The starting design is a helical minibinder of 89 residues, set against a largely helical face of a DUF488 domain-containing protein from Flavobacteriales.

Target: MKINLKRIYQAKENSDGFRILVDKIYPRGIKKENLDVDLWDKEIAPSDTLRKAFHASDDFETFKTSYWEELSGNPHTADFLQLLQGKEVITLLTASKDVNHCQLPILQEFIEASISKEPS

Starting design: MEGYSPEEKERIRKEELRRRLLRNILRAHREMMLEIVKQGLKAAKKLGGEARKELEKQAKIIYENADKPGAEEARKAIRRLFKIIKENQ

The predicted pose of the binder on its target:
């Protein structure tokens, strides 16, 4: 599985595969008919409390571990990972300005660590 | 699978996959917690006195909760552990 990280405001490309928005808040400036995603998964996105804490502290290490804890303790996480089975390419999307300084790289690492290379 | 409809077979397959993913999530969580413990103990070797003792205390709490995702005690310990590491760099 290949995982791309993009801003929701970047143009959709055919190479994006399955497109997933992982924000709690709807992206500003995009009408619903123009939201070009296959899935908007609010439940997998960081909690509002965690997002606000990260914006206030800029402490990426604490954000990463806290988000990993939220993902691991969330009963929805297995359903999210199950949706990804059999997809060759996915693109994780955020309204965040810096895709490398947000939840996306953390979620990418979590997916890669949690998905078995071979089914049992 | 004899006697099951196509819909029932699909449901069973999805349940089996879901259980496997839950096990994988728990394994990945444990691996992350143990890596944090390793980082904390490595940093503790460079410290002395109360900072070392407190860092080792937090690492122990994290270790004891490696199989308990979402535990509040572990989340607090992780925050304290990284705070100690950063204050002593």
């Amino acid at each position: 599985m290949k995982i791309n990280l993009k801003r929701i405001y970047q143009a959709k490309e055919n190479s994006d595969g399955f497109r997933i928005l992982v924000d709690k808040i709807y992206p500003r400036g995009i009408k619903k008919e123009n939201l070009d995603v296959d899935l908007w998964d609010k439940e997998i996105a960081p909690s509002d409390t965690l997002r606000k804490a990260f914006h206030a502290s800029d402490d990426f290490e604490t954000f990463k571990t806290s988000y990993w804890e939220e993902l691991s303790g969330n009963p929805h996480t297995a359903d999210f990972l199950q949706l990804l089975q059999g997809k060759e390419v996915i693109t994780l999307l955020t309204a965040s300005k810096d895709v490398n300084h947000c939840q996306l790289p953390i979620l990418q690492e979590f997916i890669e660590a949690s998905i078995s290379k071979e089914p049992s | 699978m004899e006697g099951y409809s196509p819909e029932e077979k699909e449901r069973i397959r999805k349940e089996e996959l879901r259980r496997r993913l839950l096990r994988n999530i728990l394994r990945a969580h444990r691996e992350m917690m143990l890596e944090i413990v390793k980082q904390g103990l490595k940093a503790a070797k460079k410290l002395g006195g109360e900072a070392r003792k407190e860092l080792e205390k937090q690492a122990k709490i994290i270790y004891e909760n490696a199989d308990k995702p979402g535990a509040e005690e572990a989340r607090k310990a992780i925050r304290r552990l990284f705070k100690i590491i950063k204050e002593n760099q």

All structures and effects on binding described here come from computation, not measurement.

The binder's first helix makes most of the contacts. Its L21, L22 and I25 cover a patch that includes target A78, L81 and F110, while its R18 forms a salt bridge with target D79. Farther along, binder H29 hydrogen-bonds to target E69, and binder M32 rests on target W68. A loop and the third helix extend the interface toward target E61. Each mutant is compared with the reference, the best design so far, initially the starting design. All edits are in the binder.

## Mutant 1: P69R+K86H

Swapped into the reference, P69R+K86H is predicted to make little difference to binding. Arginine keeps the proline's contact with target S72 and adds a hydrogen bond to its backbone. Binder K86 only grazes target D59, whereas histidine hydrogen-bonds to target E61. The new bonds bring no clear gain, perhaps because water competes for the same groups.

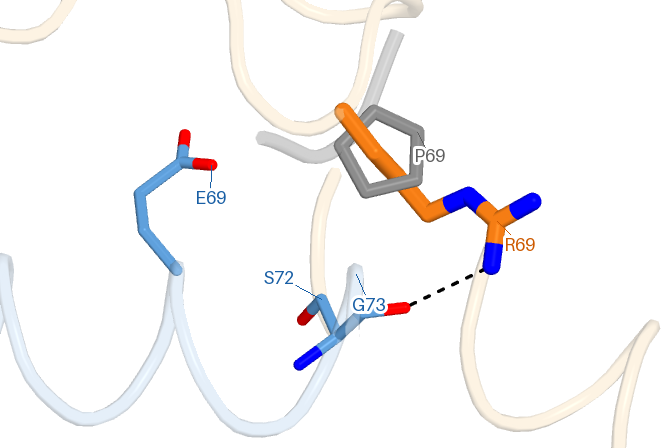
P69R near target E69, S72 and G73, with the old side chain gray, the new one orange and target residues blue. The close-ups each come from a single predicted structure, whose polar contacts are dashed; the description keeps to bonds found in a majority of the models.

## Mutant 2: I25V+F82V

I25V+F82V leaves the predicted hold on the target about as it was. The shorter V25 still meets target S72 and F110 but no longer reaches T77, A78 or L81. Binder V82 loses the phenylalanine's contacts with target E61 and T65. Both sites apparently tolerate a smaller hydrophobic side chain, and the reference stays.

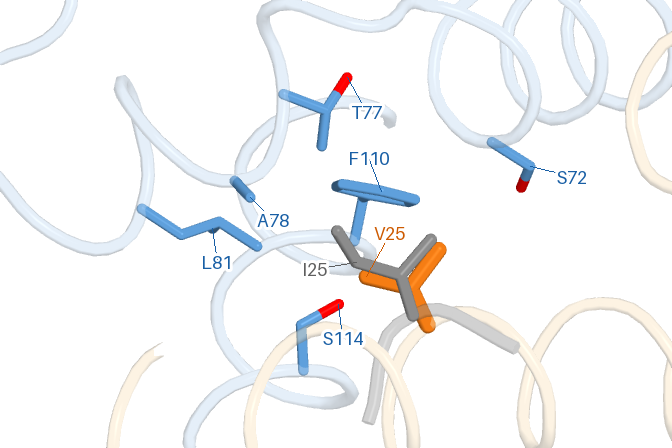
I25V among target S72, T77, A78, L81 and F110.

## Mutant 3: M32I+M33L

According to the model, M32I+M33L likely diminishes binding greatly. No reliable bound arrangement emerges. In the reference, binder M32 lies against target W68 and binder M33 brushes target E69. Branched side chains may fit less readily than flexible methionines, though either edit could be responsible.

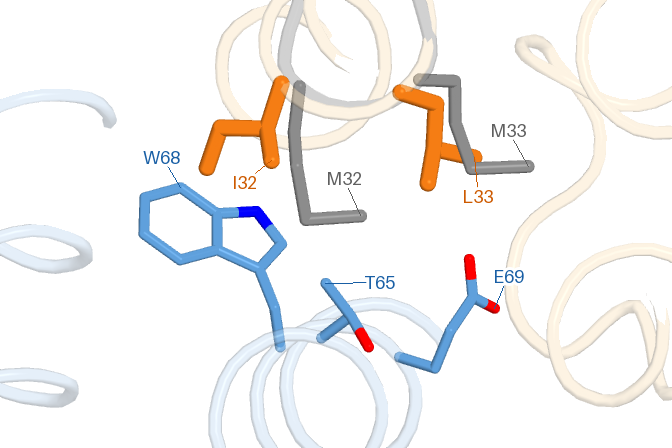
M32I+M33L overlaid on the reference pose, near target T65, W68 and E69.

## Mutant 4: R18Y+N24H

The predicted verdict on R18Y+N24H is much weaker binding. The model cannot place this mutant with confidence. Binder R18 normally pairs with target D79 and hydrogen-bonds to the backbone of target P75, while binder N24 bonds to the backbone of target S114. Tyrosine cannot supply the salt bridge, a plausible cost, but the histidine may also contribute.

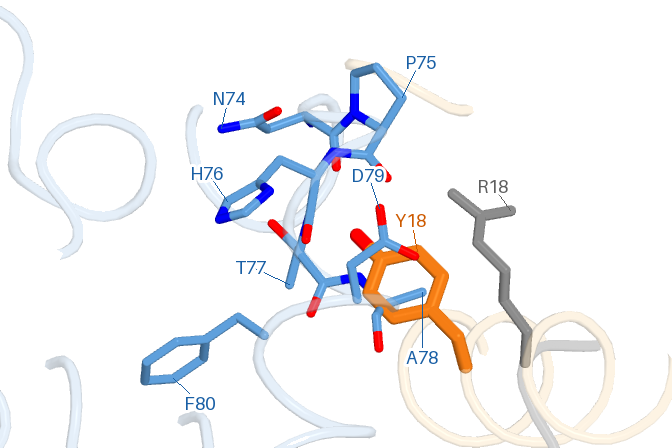
R18Y overlaid on the reference pose, near target P75, A78 and D79.

## Mutant 5: L21M

Introduced into the reference, L21M impairs predicted binding. Methionine keeps the leucine's contacts with target L81 and Q82 and also reaches target A78 and Q85. The wider reach does not explain the loss; possibly the compact leucine fits better, with less flexibility to give up on binding.

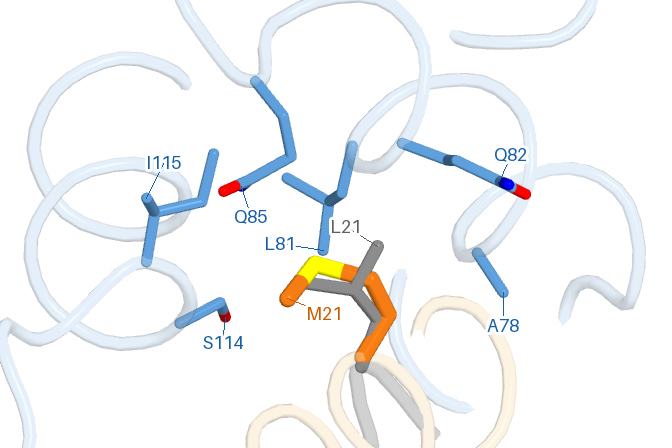
L21M beside target A78, L81, Q82 and Q85.

## Mutant 6: N24F+I25W

N24F+I25W leaves the modelled hold far looser, with no dependable docking. Phenylalanine cannot make the side-chain hydrogen bond of binder N24 to target S114, and tryptophan is much larger than the isoleucine nestled against target T77 and F110. Crowding is a reasonable guess, although the two effects cannot be separated.

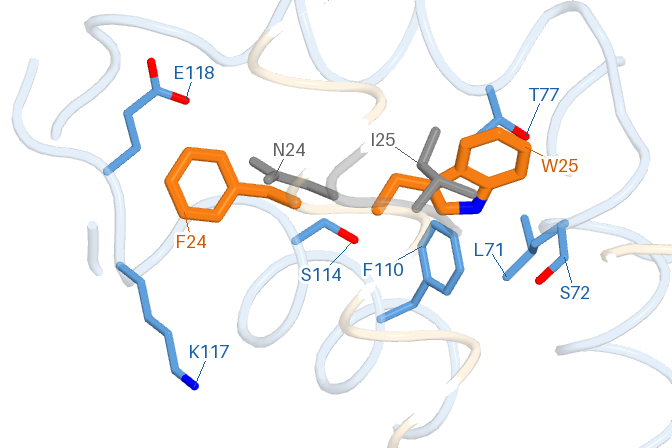
N24F+I25W near target S72, T77, F110 and S114.

## Mutant 7: I25E

The model indicates that I25E likely weakens binding severely. It finds no convincing complex. Glutamate would bring a charge against target A78, L81 and F110, where stripping away its water should be costly. Since valine was tolerated in mutant 2, hydrophobic character appears to matter more here than keeping every contact.

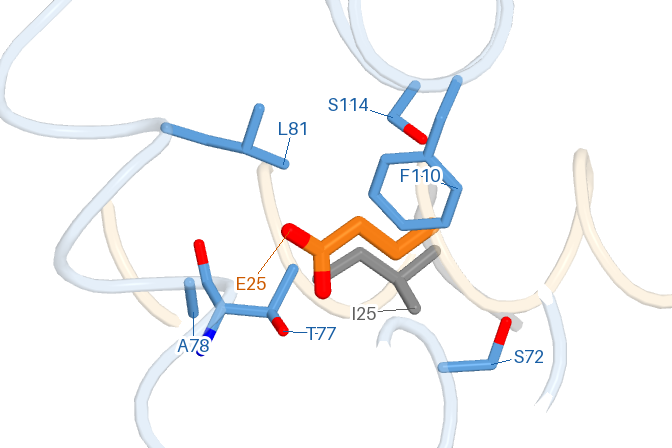
I25E overlaid on the reference pose, among target T77, A78, L81 and F110.

## Mutant 8: L17Q+K86R

For L17Q+K86R, the computed verdict is improved binding. Binder L17 simply lies against target Q82 and Q85; glutamine keeps the Q85 contact and hydrogen-bonds to Q82, matching amide with amide. Binder R86 turns the lysine's glancing approach to target D59 into a salt bridge. Either edit or both may supply the gain, and both enter the new reference.

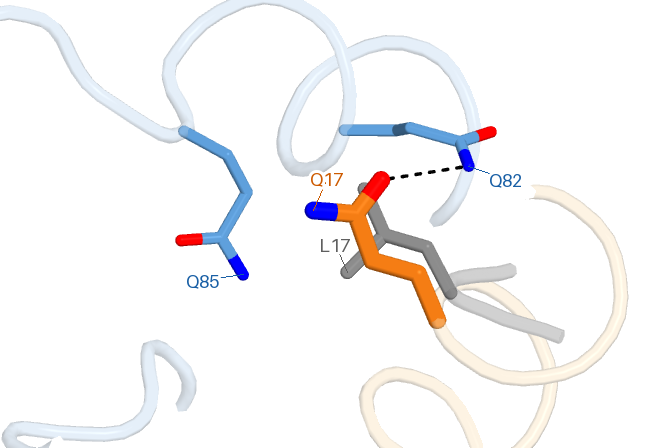
L17Q beside target Q82 and Q85.

## Mutant 9: I36V

Swapped into the reference, I36V boosts predicted binding. Valine touches target T65, as isoleucine did. Around it, binder M33 gains contact with target E69, binder R86 settles against target D59, and binder F82 trades target T65 for E61. The smaller side chain may let neighboring residues seat better. I36V is carried forward.

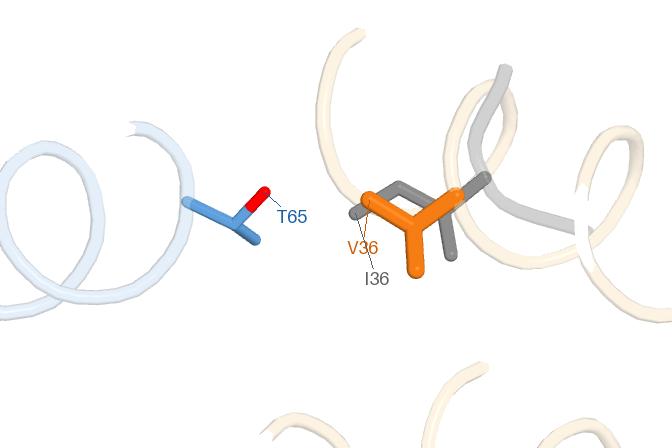
I36V against target T65.

## Mutant 10: F82L

With F82L, the expected hold is about the same as the reference's. Phenylalanine meets target E61 and T62, while leucine meets E61 and T65. Elsewhere, binder A28 and H29 gain contact with target W68, and H29 loses its hydrogen bond to target E69. As in mutant 2, the aromatic ring seems dispensable, but the reference is unchanged.

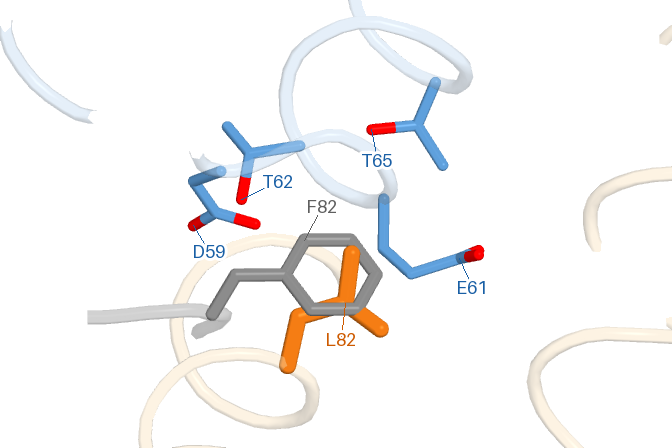
F82L near target D59, E61, T62 and T65.

## Mutant 11: L21Q+I25M

By the model's account, L21Q+I25M likely reduces binding sharply. The mutant has no trustworthy bound position. Both original side chains touch target L81; the edits put a polar amide at one site and a longer, flexible chain at the other. Disruption of this hydrophobic cluster is likely, without either edit being singled out.

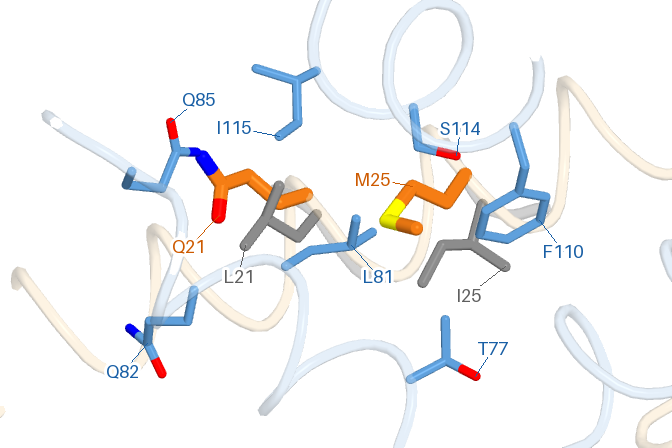
L21Q+I25M overlaid on the reference pose, near target L81, Q82 and F110.

## Mutant 12: H29Q

The verdict for H29Q is a large drop in predicted binding. Histidine hydrogen-bonds to target E69, whereas glutamine bonds to target S72 and leans on W68. The binder loop also loses contacts, from P69 to target S72 and from G70 to target E69. Mutant 10 lost the histidine's bond without penalty, so the ring's shape and the seating of the loop may matter more than that bond alone.

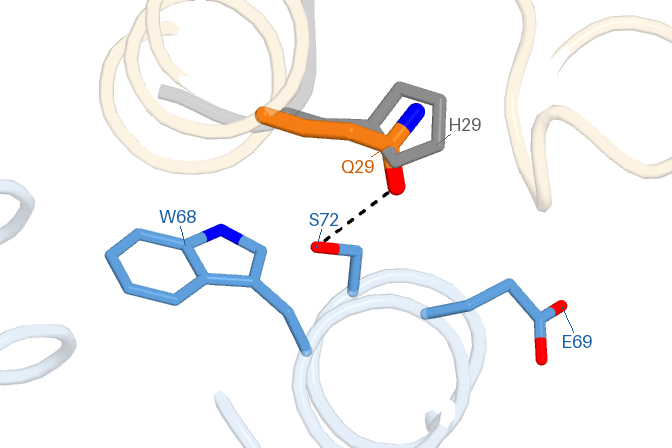
H29Q among target W68, E69 and S72.

## Mutant 13: R20Y+V36K

Placed in the reference, R20Y+V36K is predicted to impair binding heavily. Binder R20 has no lasting target contact, while tyrosine reaches target K117 and P119 and bonds to the K117 backbone. Binder K36 gives up the valine's contact with target T65 for a salt bridge with E61, but also approaches target K64. Repulsion between the lysines may outweigh the new contacts, though the tyrosine could share the blame.

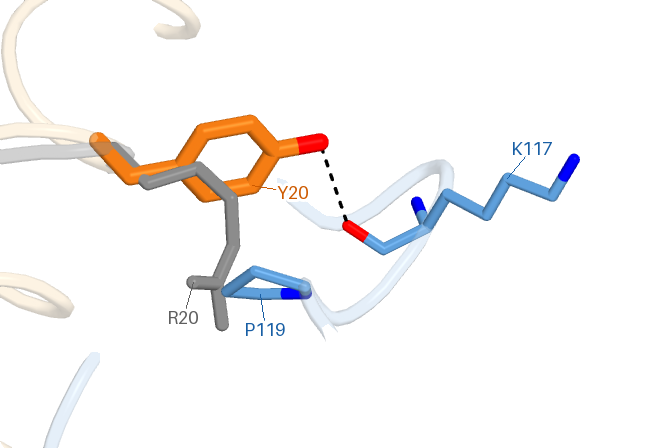
R20Y beside target K117 and P119.

## Mutant 14: L22F

L22F makes the computed hold on the target much looser. Leucine rests on target A78, but phenylalanine finds no consistent partner. The shifts elsewhere resemble those tolerated in mutant 10, which points to a local cause: the ring probably cannot sit against the alanine as leucine does.

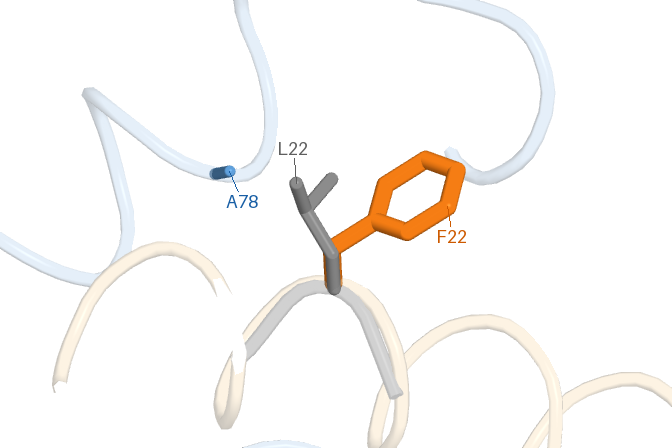
L22F near target A78.

## Mutant 15: A71G+R75K

The model suggests that A71G+R75K likely enhances binding. Binder position 71 skims target E69 before and after, and K75 lies against that glutamate as the arginine did. Binder A28 gains a backbone hydrogen bond to target W68, binder P69 reaches target G73, and binder M33 moves from target E69 to T65. Direct contacts do not explain the gain; glycine may let the loop settle differently. Both edits join the reference.

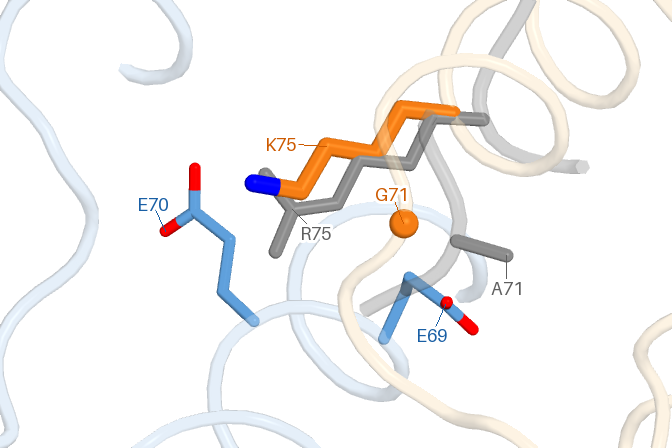
A71G+R75K near target E69 and E70.

## Mutant 16: N24Q

For N24Q, predicted binding holds roughly steady. Glutamine still touches target S114 but loses the asparagine's hydrogen bond to its backbone. That bond therefore seems optional, and its loss alone is unlikely to account for mutants 4 and 6. The reference keeps asparagine.

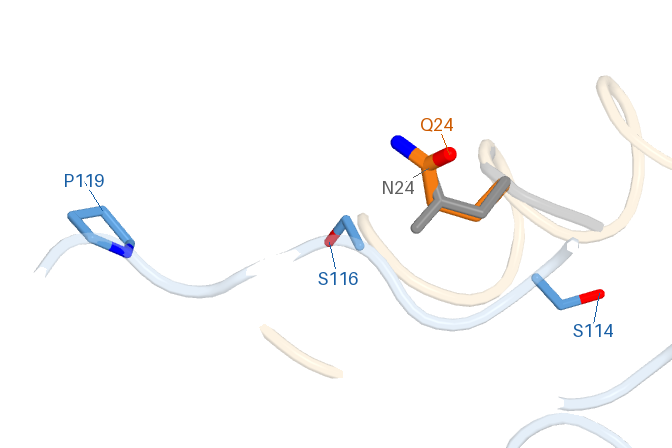
N24Q near target S114, S116 and P119.

## Mutant 17: P69S+R79L

Introduced into the reference, P69S+R79L lowers predicted binding. Serine hydrogen-bonds to the backbone of target S72 but loses the proline's contact with target G73. Binder position 79 only grazes target T62 and S66 with either side chain. Proline was replaced without penalty in mutant 1, so removing a positive charge near this acidic surface may contribute, but the cause is unresolved.

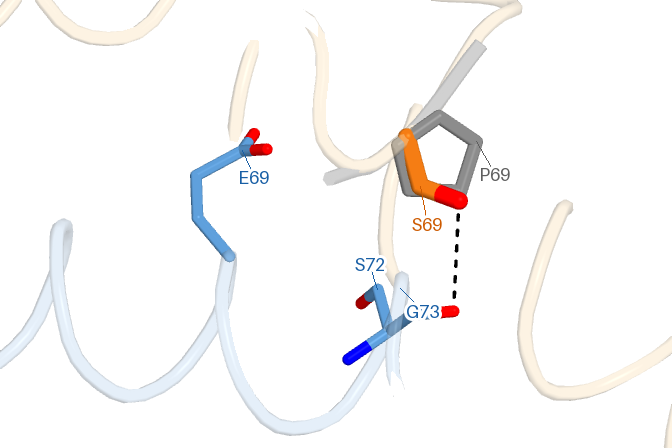
P69S beside target E69, S72 and G73.

## Mutant 18: K14H+R86K

K14H+R86K leaves the predicted hold essentially where it was. Histidine keeps the backbone hydrogen bond from binder position 14 to target Q82 and engages that residue further. Binder K86 loses the salt bridge with target D59 and just brushes target S57. The changes may offset each other, or both may be minor. Neither is retained.

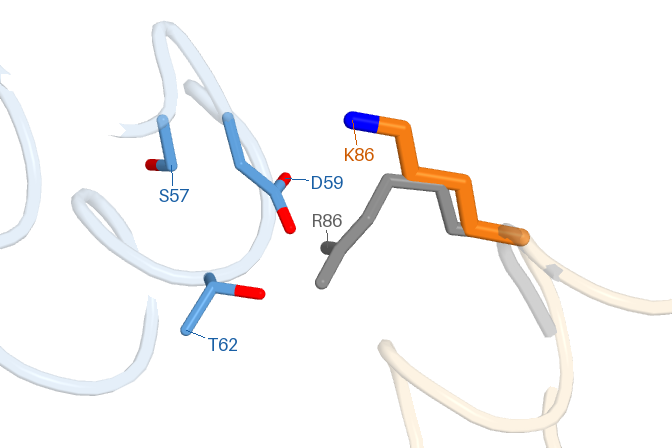
R86K near target S57, D59 and T62.

## What the target wants from a binder

The best design is mutant 15, carrying L17Q+I36V+A71G+R75K+K86R. It has a confidently modelled interface and is predicted to bind far better than the starting design.

Final design: MEGYSPEEKERIRKEEQRRRLLRNILRAHREMMLEVVKQGLKAAKKLGGEARKELEKQAKIIYENADKPGGEEAKKAIRRLFKIIRENQ

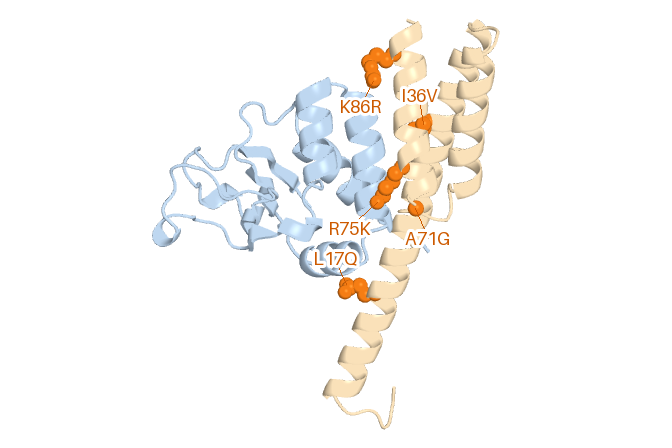
The final complex, with the target pale blue, the binder pale orange and side chains that differ from the start as orange spheres.

The predictions favor compact hydrophobic side chains over target A78, L81 and F110: leucine at binder positions 21 and 22, and isoleucine at 25, where valine also appears tolerable. They favor histidine at binder position 29, beside target E69 and S72, and valine at 36, against target T65. Binder R18, paired with target D79, and M32, on target W68, are worth preserving, although each was replaced only alongside another edit.

Toward the ends of the interface, the predictions favor polar partners, with binder Q17 facing target Q82 and binder R86 facing target D59. The evidence supports these as a pair, as it does binder G71 and K75. Binder positions 24 and 82 tolerate conservative substitutions.

The predictions argue against charge at binder position 25, methionine at 21, phenylalanine at 22 and glutamine at 29. Less certainly, they disfavor aromatic bulk at 24 and 25 and a lysine close to target K64. Added contacts alone do not ensure better predicted binding; the preferred designs keep the central hydrophobic fit and make modest changes around it.